# Design review: a minibinder for an actinomycete XRE family regulator

The target is an XRE family transcriptional regulator from Actinomycetes.

Target sequence: MSLACSSLAAAIGRQIRLRREQRGMSAAELSRRAGLAKATLSGLESGRSNPTIDTLEAVAVALAVPLTDLLVQRDQGAVQVVRATDGDESGPHRELLRRVSGGHQVEIWRLRLPAHSGFDGVPHAPGTLEQLMVAAGRLSAGPSGEQVELGAGDLLAFAGDVAHSYRTTSEAADVTVVLASPLIG

Starting binder sequence: SLTEREKRYLRRKAAIAEVAAILKEEIRRLEENGGSPEALKIVKENLETLQRMAADYEKKYKAQ

Here is the predicted structure of the unmutated complex.
């Protein structure tokens, strides 16, 4: 588990593979849509070649993502933790906690649950990612059979297109929920 | 007004500049926080590779 970053070629290849798999697209299908030979795409995904900007653009168009999404070395699929920070300065204060890029509809909900309460979430649209951050209190949440105990400052992310639930016991909970759903094509 | 070829070129230059800024910021963080020499080397090499890709693209654009 090295702290080292990967090469740019490896990062690009990982982004291409990640984005096509999220769309259920085979490498063969992506190469066809991008107008690339299969061997060319294979070399890109494996990180063995540095692509031209023109080649990357063709892939980005085929994946329906901006070119920068393929060049950025952020691992969108990795587990990420954003720790709470202490107080603010005078005046308005805002902090970017997480950015979700691509063709998504994003909804932000606030849920307030009394103690000894709960509800079952209806599965959201296919491919929806659900993230929740506990602003105060404690609760268990997540897919049925995969409940996780959470306290203030914790963030949980899970696939929101399966049955899931939220439940409190002795403490009430105040929760922000973010739903990121793929735009219907 | 700009041609479609010029608009495409400028958009791609802007995208490359955005990524370069991200890599430069990562270099700064690694240097400030005593990041591993291996990680710093890799990020610096990535910036060099991006700059080479950008230079190759600019050369191609001007040759057309």

All structures and binding effects described here are computed, and none is measured.

Design 1. Under Ala15Lys, the predicted interface with the target becomes much weaker. In the starting design, Ala15 on the binder's first helix rests against the target's Leu67. The lysine variant has no reliable placement on the target, so its contacts are unknown. A long, charged side chain probably fits poorly where a methyl group meets a hydrophobic surface.

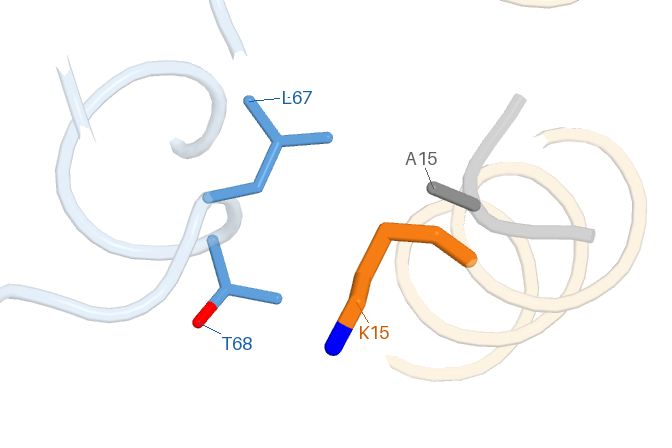
Ala15Lys is shown near the target's Leu67 and Thr68, with the old side chain in gray, the new one in orange and target residues in blue. Here and below, any dashes link polar atoms that lie close in one sampled model; some don't hold up in repeat predictions, and the text doesn't count them.

Design 2. After Glu18Ser and Asn46Glu, the predicted affinity is lower. The binder's Glu18 lies against the target's Thr68, while Asn46, on the second helix, hydrogen bonds to the backbone of the target's Ser6 and Leu8. The variant cannot be placed with confidence. Serine has less reach, and a charged glutamate cannot donate hydrogen bonds as asparagine does, so either change could be responsible.

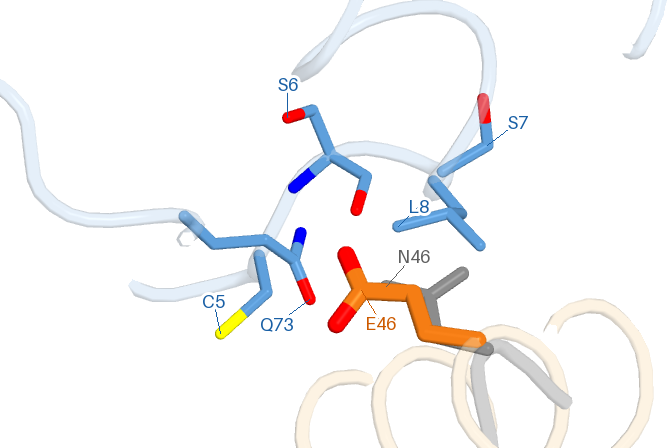
Asn46Glu is laid onto the earlier design's pose, beside the target's Ser6, Ser7 and Leu8.

Design 3. For Arg12Asn, the prediction is that binding is sharply up. Arg12, on the first helix, touches the target's Ile53 and Glu57 and forms a salt bridge with Asp54. Asparagine gives up that bridge but keeps Ile53, adds Leu67 and hydrogen bonds to Glu57. The binder's Arg8 now pairs with the target's Glu57, and the binder's Tyr57 meets Asp54. The shorter side chain may let the helix seat better while Arg8 takes over the acidic patch. Asn12 is carried forward in the running best.

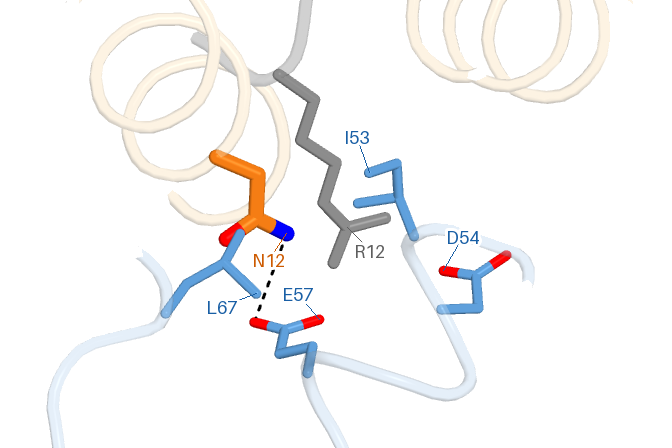
Arg12Asn is shown with the target's Ile53, Asp54, Glu57 and Leu67.

Design 4. With Ile22Met and Leu50Ile, the modelled interface becomes weaker. In the running best, Ile22 on the first helix only grazes the target's Arg74, and Leu50 on the second grazes Leu8 and Leu71. Met22 settles against the target's Val72 and Ile50 against Leu8, while the binder's Tyr57 loses Asp54. Both new side chains make firmer contact, so the contacts do not readily explain the decline.

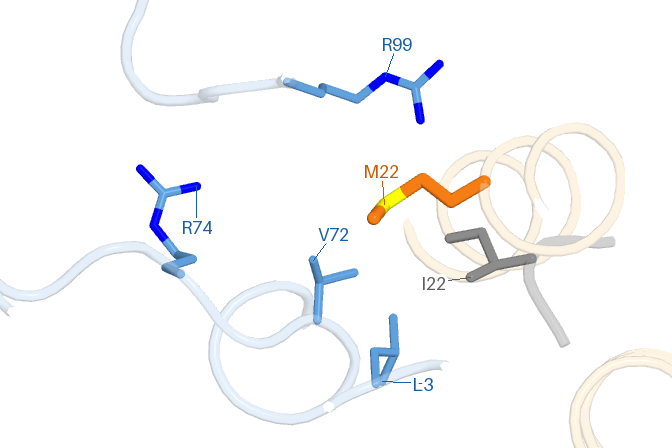
Ile22Met is shown near the target's Val72 and Arg74.

Design 5. After Ile22Arg and Tyr57Val, the expected affinity is much lower. Arg22 gains a salt bridge to the target's Asp75, and Val57, on the second helix, keeps the target's Ile53 but not Asp54. The binder shifts: its Ala15 moves from Leu67 to Thr68, and its Ile16 and Met53 both leave Ile53. New contacts, including a bridge from the binder's Lys60 to the target's Glu57, apparently do not repay the lost hydrophobic packing.

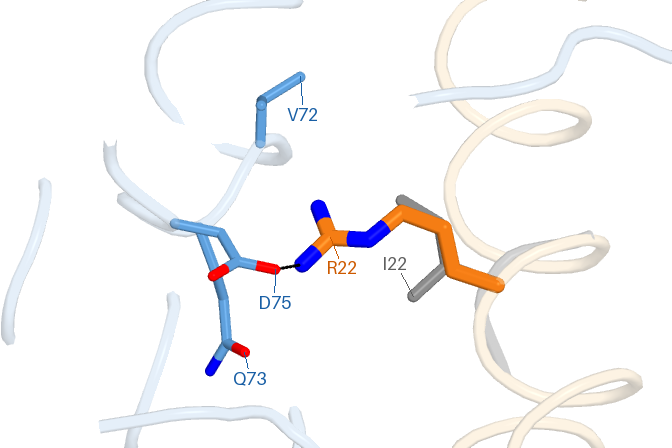
Ile22Arg is shown with the target's Val72, Gln73 and Asp75, the old binder laid onto the new pose.

Design 6. The computed call for Leu2Glu and Asn46His is that binding is up. Binder position 2 has no lasting contact with the target before or after. His46 preserves asparagine's hydrogen bonds to the backbone of the target's Ser6 and Leu8, and its contact with Ser7 and Leu8. The pose shifts, bringing the binder's Leu50 against Leu71. Histidine offers similar hydrogen bonding on a broader surface, which may help, but the substitutions are not tested apart. Both join the running best.

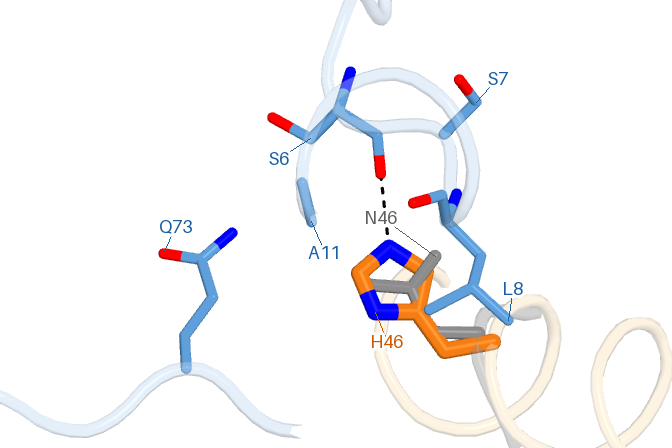
Asn46His is shown with the target's Ser6, Ser7, Leu8 and Ala11.

Design 7. Under Leu23Phe, Glu26Arg and Tyr57His, the predicted interface becomes stronger. Leu23 and Glu26, on the first helix, have no stable partner on the target. Phe23 reaches the target's Leu8 and Val72, and Arg26 hydrogen bonds to the backbone of Gln73. His57 stays on the target's Ile53 but leaves Asp54, and the binder's Glu18 gains a salt bridge to Arg74. The gain plausibly comes from a better hold on the target's Val72 to Arg74 loop, though no single substitution can be credited. All three are carried forward.

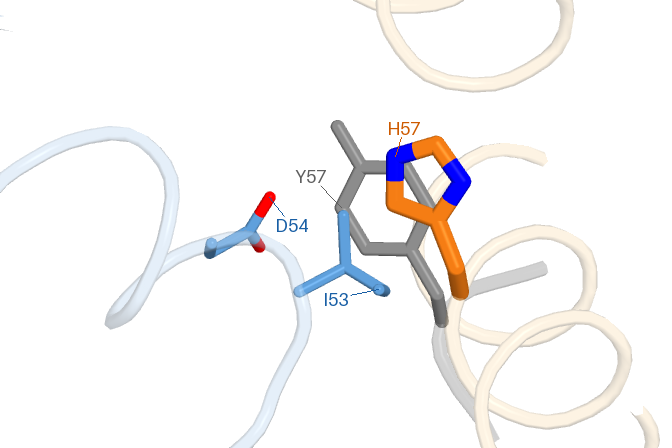
Tyr57His is shown beside the target's Ile53 and Asp54.

Design 8. After Val19His, Ile22Val and Glu38Gln, the modelled affinity is far lower. The binder's Val19 sits among the target's Thr68, Leu71 and Val72, Ile22 touches Val72, and Glu38 is away from the interface. No dependable pose emerges for the variant. A bulky polar ring in valine's largely hydrophobic site is a likely cause, although the shorter residue at 22 may contribute.

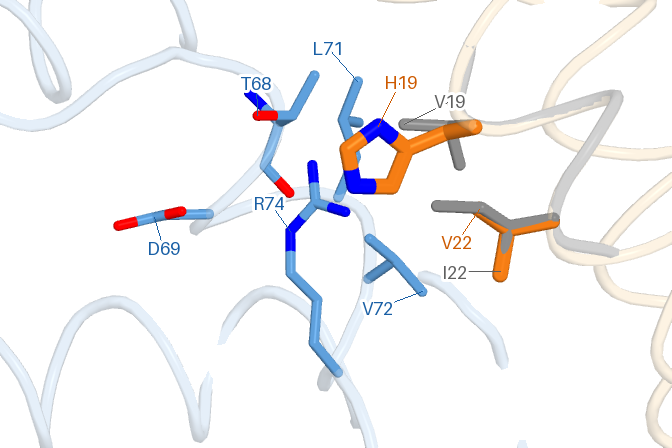
Val19His and Ile22Val are laid onto the earlier design's pose, near the target's Thr68, Leu71 and Val72.

Design 9. For Glu18Ser, His46Phe and Lys60Glu, predicted binding is down. Ser18 loses the salt bridge to the target's Arg74 and only brushes Thr68. Phe46 covers the target's Ser7, Leu8 and Ala11 but cannot make histidine's hydrogen bonds to the backbone. Glu60, near the end of the second helix, replaces a salt bridge to the target's Asp54 with a nearby like charge. Each substitution removes a polar interaction, and their shares of the loss are unknown.

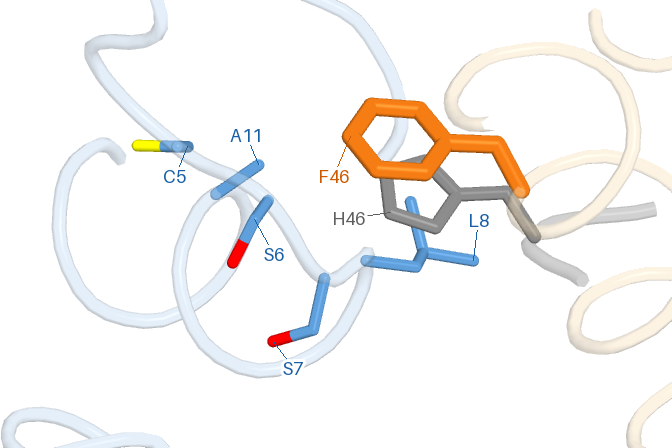
His46Phe is shown with the target's Ser6, Ser7, Leu8 and Ala11.

Design 10. With Ile22Met and Arg26Asn, the interface is expected to become weaker. Met22 keeps isoleucine's contact with the target's Val72, but the shorter Asn26 loses the hydrogen bond to the Gln73 backbone. The binder's Glu18 also parts from Arg74, and Phe23 from Val72. Together these changes suggest a looser hold on that loop.

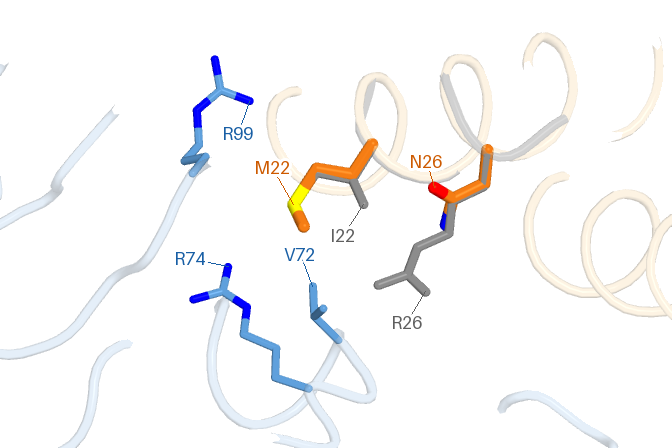
Ile22Met and Arg26Asn are shown near the target's Val72 and Arg74, the old binder laid onto the new pose.

Design 11. After Ile22Val, Glu38Met and Lys41Arg, the computed affinity is lower. Val22 hardly reaches the target's Val72, and second-helix positions 38 and 41 remain without steady partners. The binder's Arg26 and Arg29 pick up the target's Gln76 and Gly77, respectively. However, its Ile42 leaves the target's Ser6, and His46 loses its hydrogen bonds to the backbone. The new contacts along the loop seem a poor trade for those near the target's N-terminus.

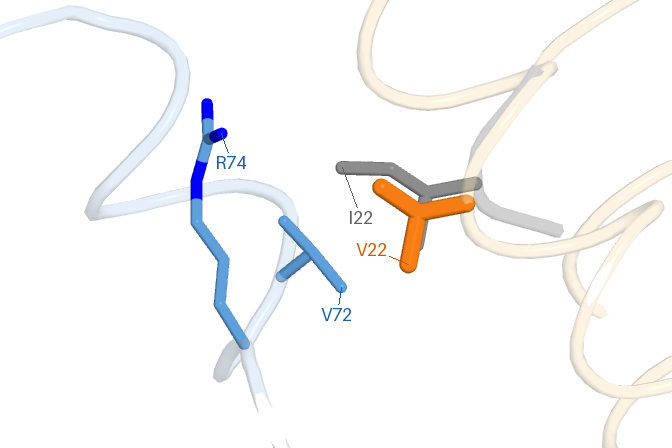
Ile22Val is shown beside the target's Val72 and Arg74.

Design 12. The predicted call for Thr49Arg is that binding is essentially flat. Thr49, on the second helix, lies against the target's Leu8. Arginine keeps that contact and extends to Asn50 without forming a salt bridge. The site appears to have room for a longer side chain but offers little in return, and the running best keeps Thr49.

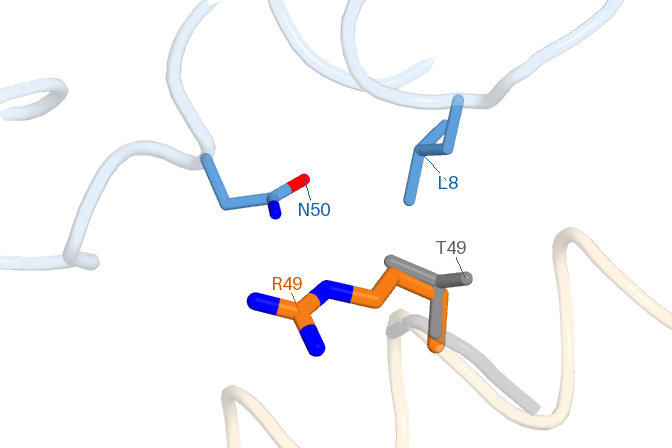
Thr49Arg is shown with the target's Leu8 and Asn50.

Design 13. Under Arg8Lys, Phe23Tyr and Arg26Gln, the modelled interface becomes weaker. The binder's Arg8 bridges the target's Asp54 and Glu57, whereas lysine holds only Glu57. Tyr23 exchanges packing against the target's Leu8 and Val72 for a hydrogen bond to the Leu71 backbone, and Gln26 loses Gln73. Arginine's reach and broad charged tip may matter at both 8 and 26, but the tyrosine could also account for the decline.

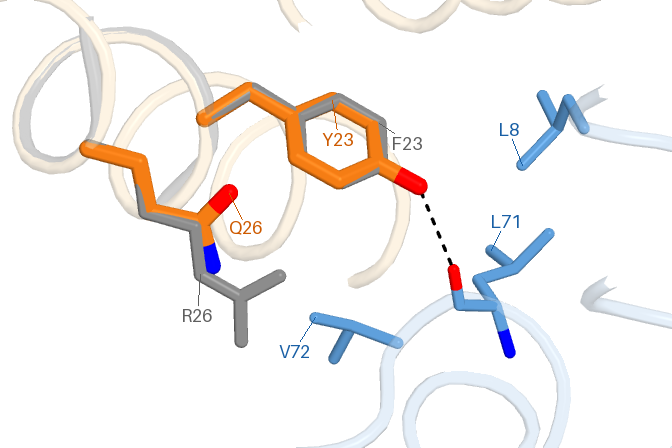
Phe23Tyr and Arg26Gln are shown near the target's Leu8, Leu71 and Val72, the old binder laid onto the new pose.

Design 14. After Arg8His, Ile42His and His46Lys, the predicted affinity is lower. His8 hydrogen bonds to the target's Glu57 but forms no salt bridges. His42 gives up the target's Ser6 and only skims Ser7, while Lys46 stays against Ser7 and Leu8 without bonding to the backbone. The binder's Leu50 gains Leu8, and Asn12 loses Glu57. Polar anchors on both helices are diminished, which probably outweighs the added packing.

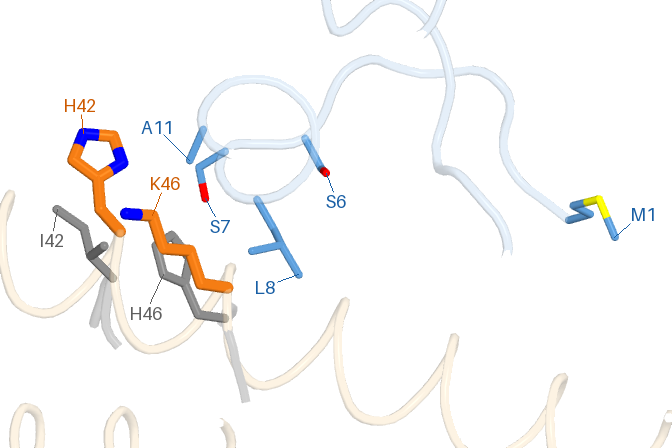
His46Lys and Ile42His are shown with the target's Ser6, Ser7 and Leu8.

Design 15. For Val19Ile and Phe23Tyr, the prediction is that binding is steeply down. Ile19 touches the same target residues as valine: Thr68, Leu71 and Val72. Tyr23 again hydrogen bonds to the Leu71 backbone and loses Leu8, this time retaining Val72. Further along the helix, the binder's Ala15 leaves Leu67 and Asn12 leaves Glu57. Extra bulk at 19 and 23 may lever the first helix out of position, though neither substitution is isolated.

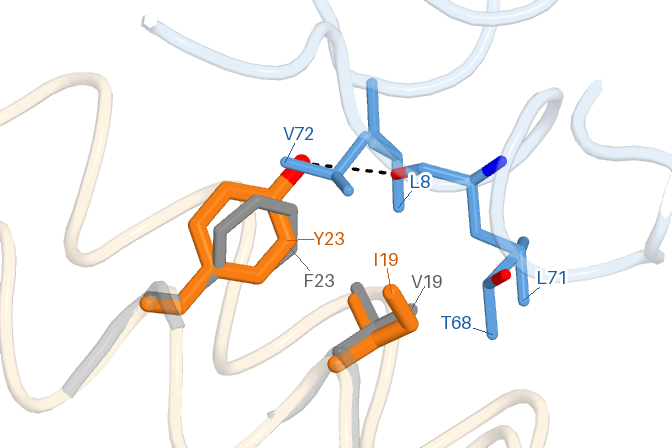
Val19Ile and Phe23Tyr are shown with the target's Leu8, Thr68, Leu71 and Val72, the old binder laid onto the new pose.

Design 16. With Lys41His, the computed interface becomes neither appreciably stronger nor weaker. Neither side chain at this second-helix position makes sustained contact with the target, which is consistent with the lack of effect. The running best keeps Lys41.

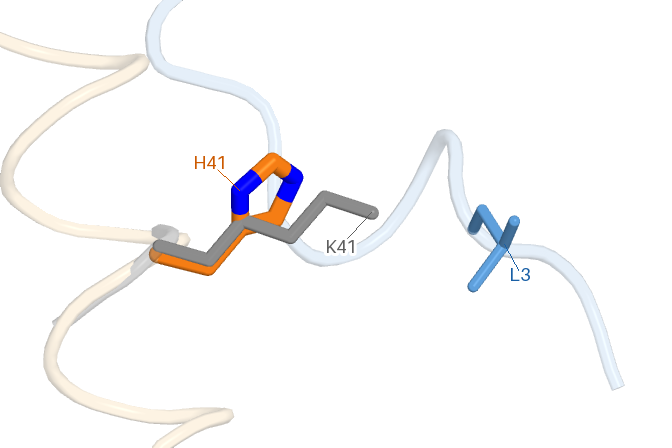
Lys41His is shown with the target's Leu3.

Design 17. After Ile22Lys, the expected affinity is much lower. Isoleucine rests against the target's Val72, which lysine scarcely touches. The binder's Glu18 loses Arg74, Phe23 loses Leu8 and Arg26 loses Gln73, while His46 gains a hydrogen bond to Ser7. This lone substitution suggests that Ile22 helps hold the loop where neighboring binder residues can reach it. A positive charge near the target's Arg74 may add to the damage.

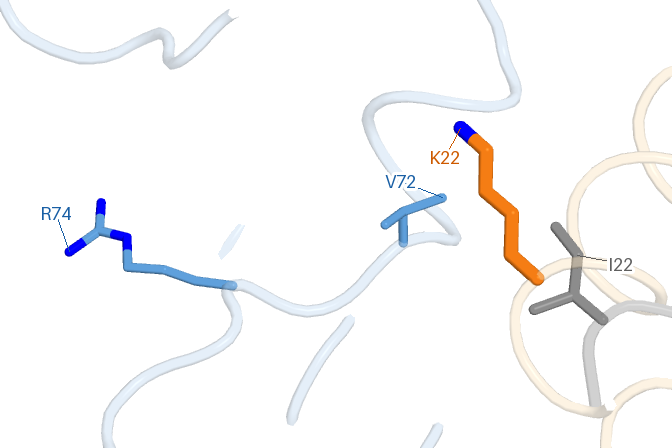
Ile22Lys is shown beside the target's Val72 and Arg74.

Design 18. The modelled call for Ile16Val is that binding is about level. Both side chains, on the first helix, lie against the target's Ile53. Valine is smaller but still branched and hydrophobic, which appears sufficient here. The running best keeps Ile16.

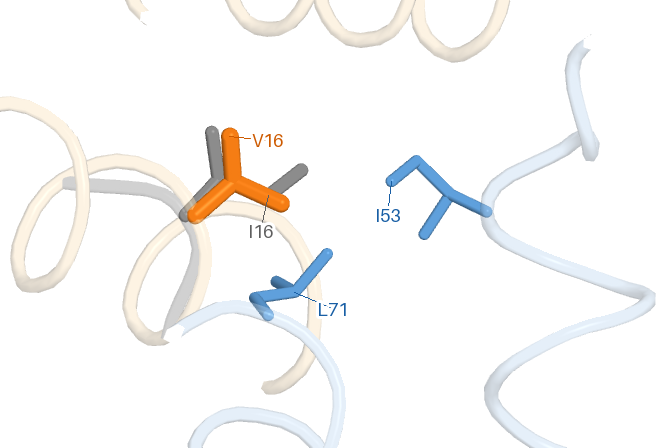
Ile16Val is shown with the target's Ile53 and Leu71.

The best overall is design 7, which carries Leu2Glu, Arg12Asn, Leu23Phe, Glu26Arg, Asn46His and Tyr57His. It is predicted to bind far better than the starting design, and its interface is modelled with confidence.

Final binder sequence: SETEREKRYLRNKAAIAEVAAIFKERIRRLEENGGSPEALKIVKEHLETLQRMAADHEKKYKAQ

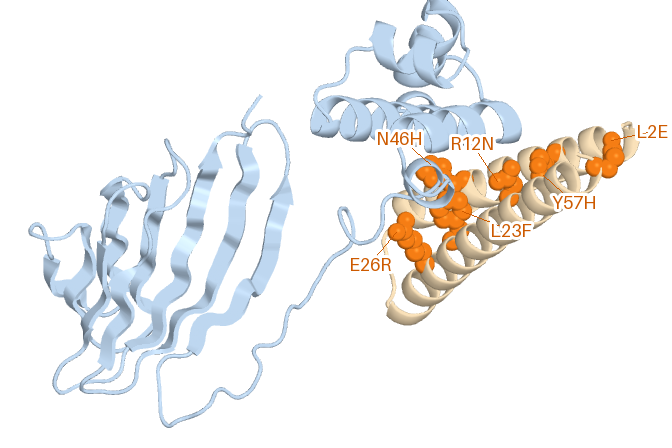
The whole final complex is shown with the target in pale blue, the binder in pale orange and the side chains that differ from the start as orange spheres.

For this target, the predictions favor a closely fitted hydrophobic center. On the binder's first helix, that means a small Ala15 against the target's Leu67, isoleucine or valine at 16 against Ile53, and Val19 among Thr68, Leu71 and Val72. Ile22 covers Val72, and Phe23 spans Val72 and Leu8. From the second helix, Thr49 meets the target's Leu8, Leu50 meets Leu71, and Met53 and His57 lie against Ile53.

Around that center, the predictions favor well-matched polar residues. The binder's Arg8 and Lys60 serve the target's acidic Asp54 and Glu57 patch, with a compact asparagine preferred to arginine at 12. Glu18 pairs with the target's Arg74, and Arg26 reaches the Gln73 backbone. Position 46 is best served by a side chain that can hydrogen bond to the backbone of Ser6 and Leu8, as histidine and asparagine do. Positions 41 and 49 tolerate the single changes tried.

The clearest things to avoid are lysine at 15 or 22, each of which causes a large predicted loss on its own. Designs with larger residues at 19, other replacements at 22, tyrosine at 23, serine at 18, or glutamate, phenylalanine or lysine at 46 also fare worse, though always alongside other substitutions. In these predictions, a new salt bridge or hydrogen bond does not rescue a design that disturbs the hydrophobic packing.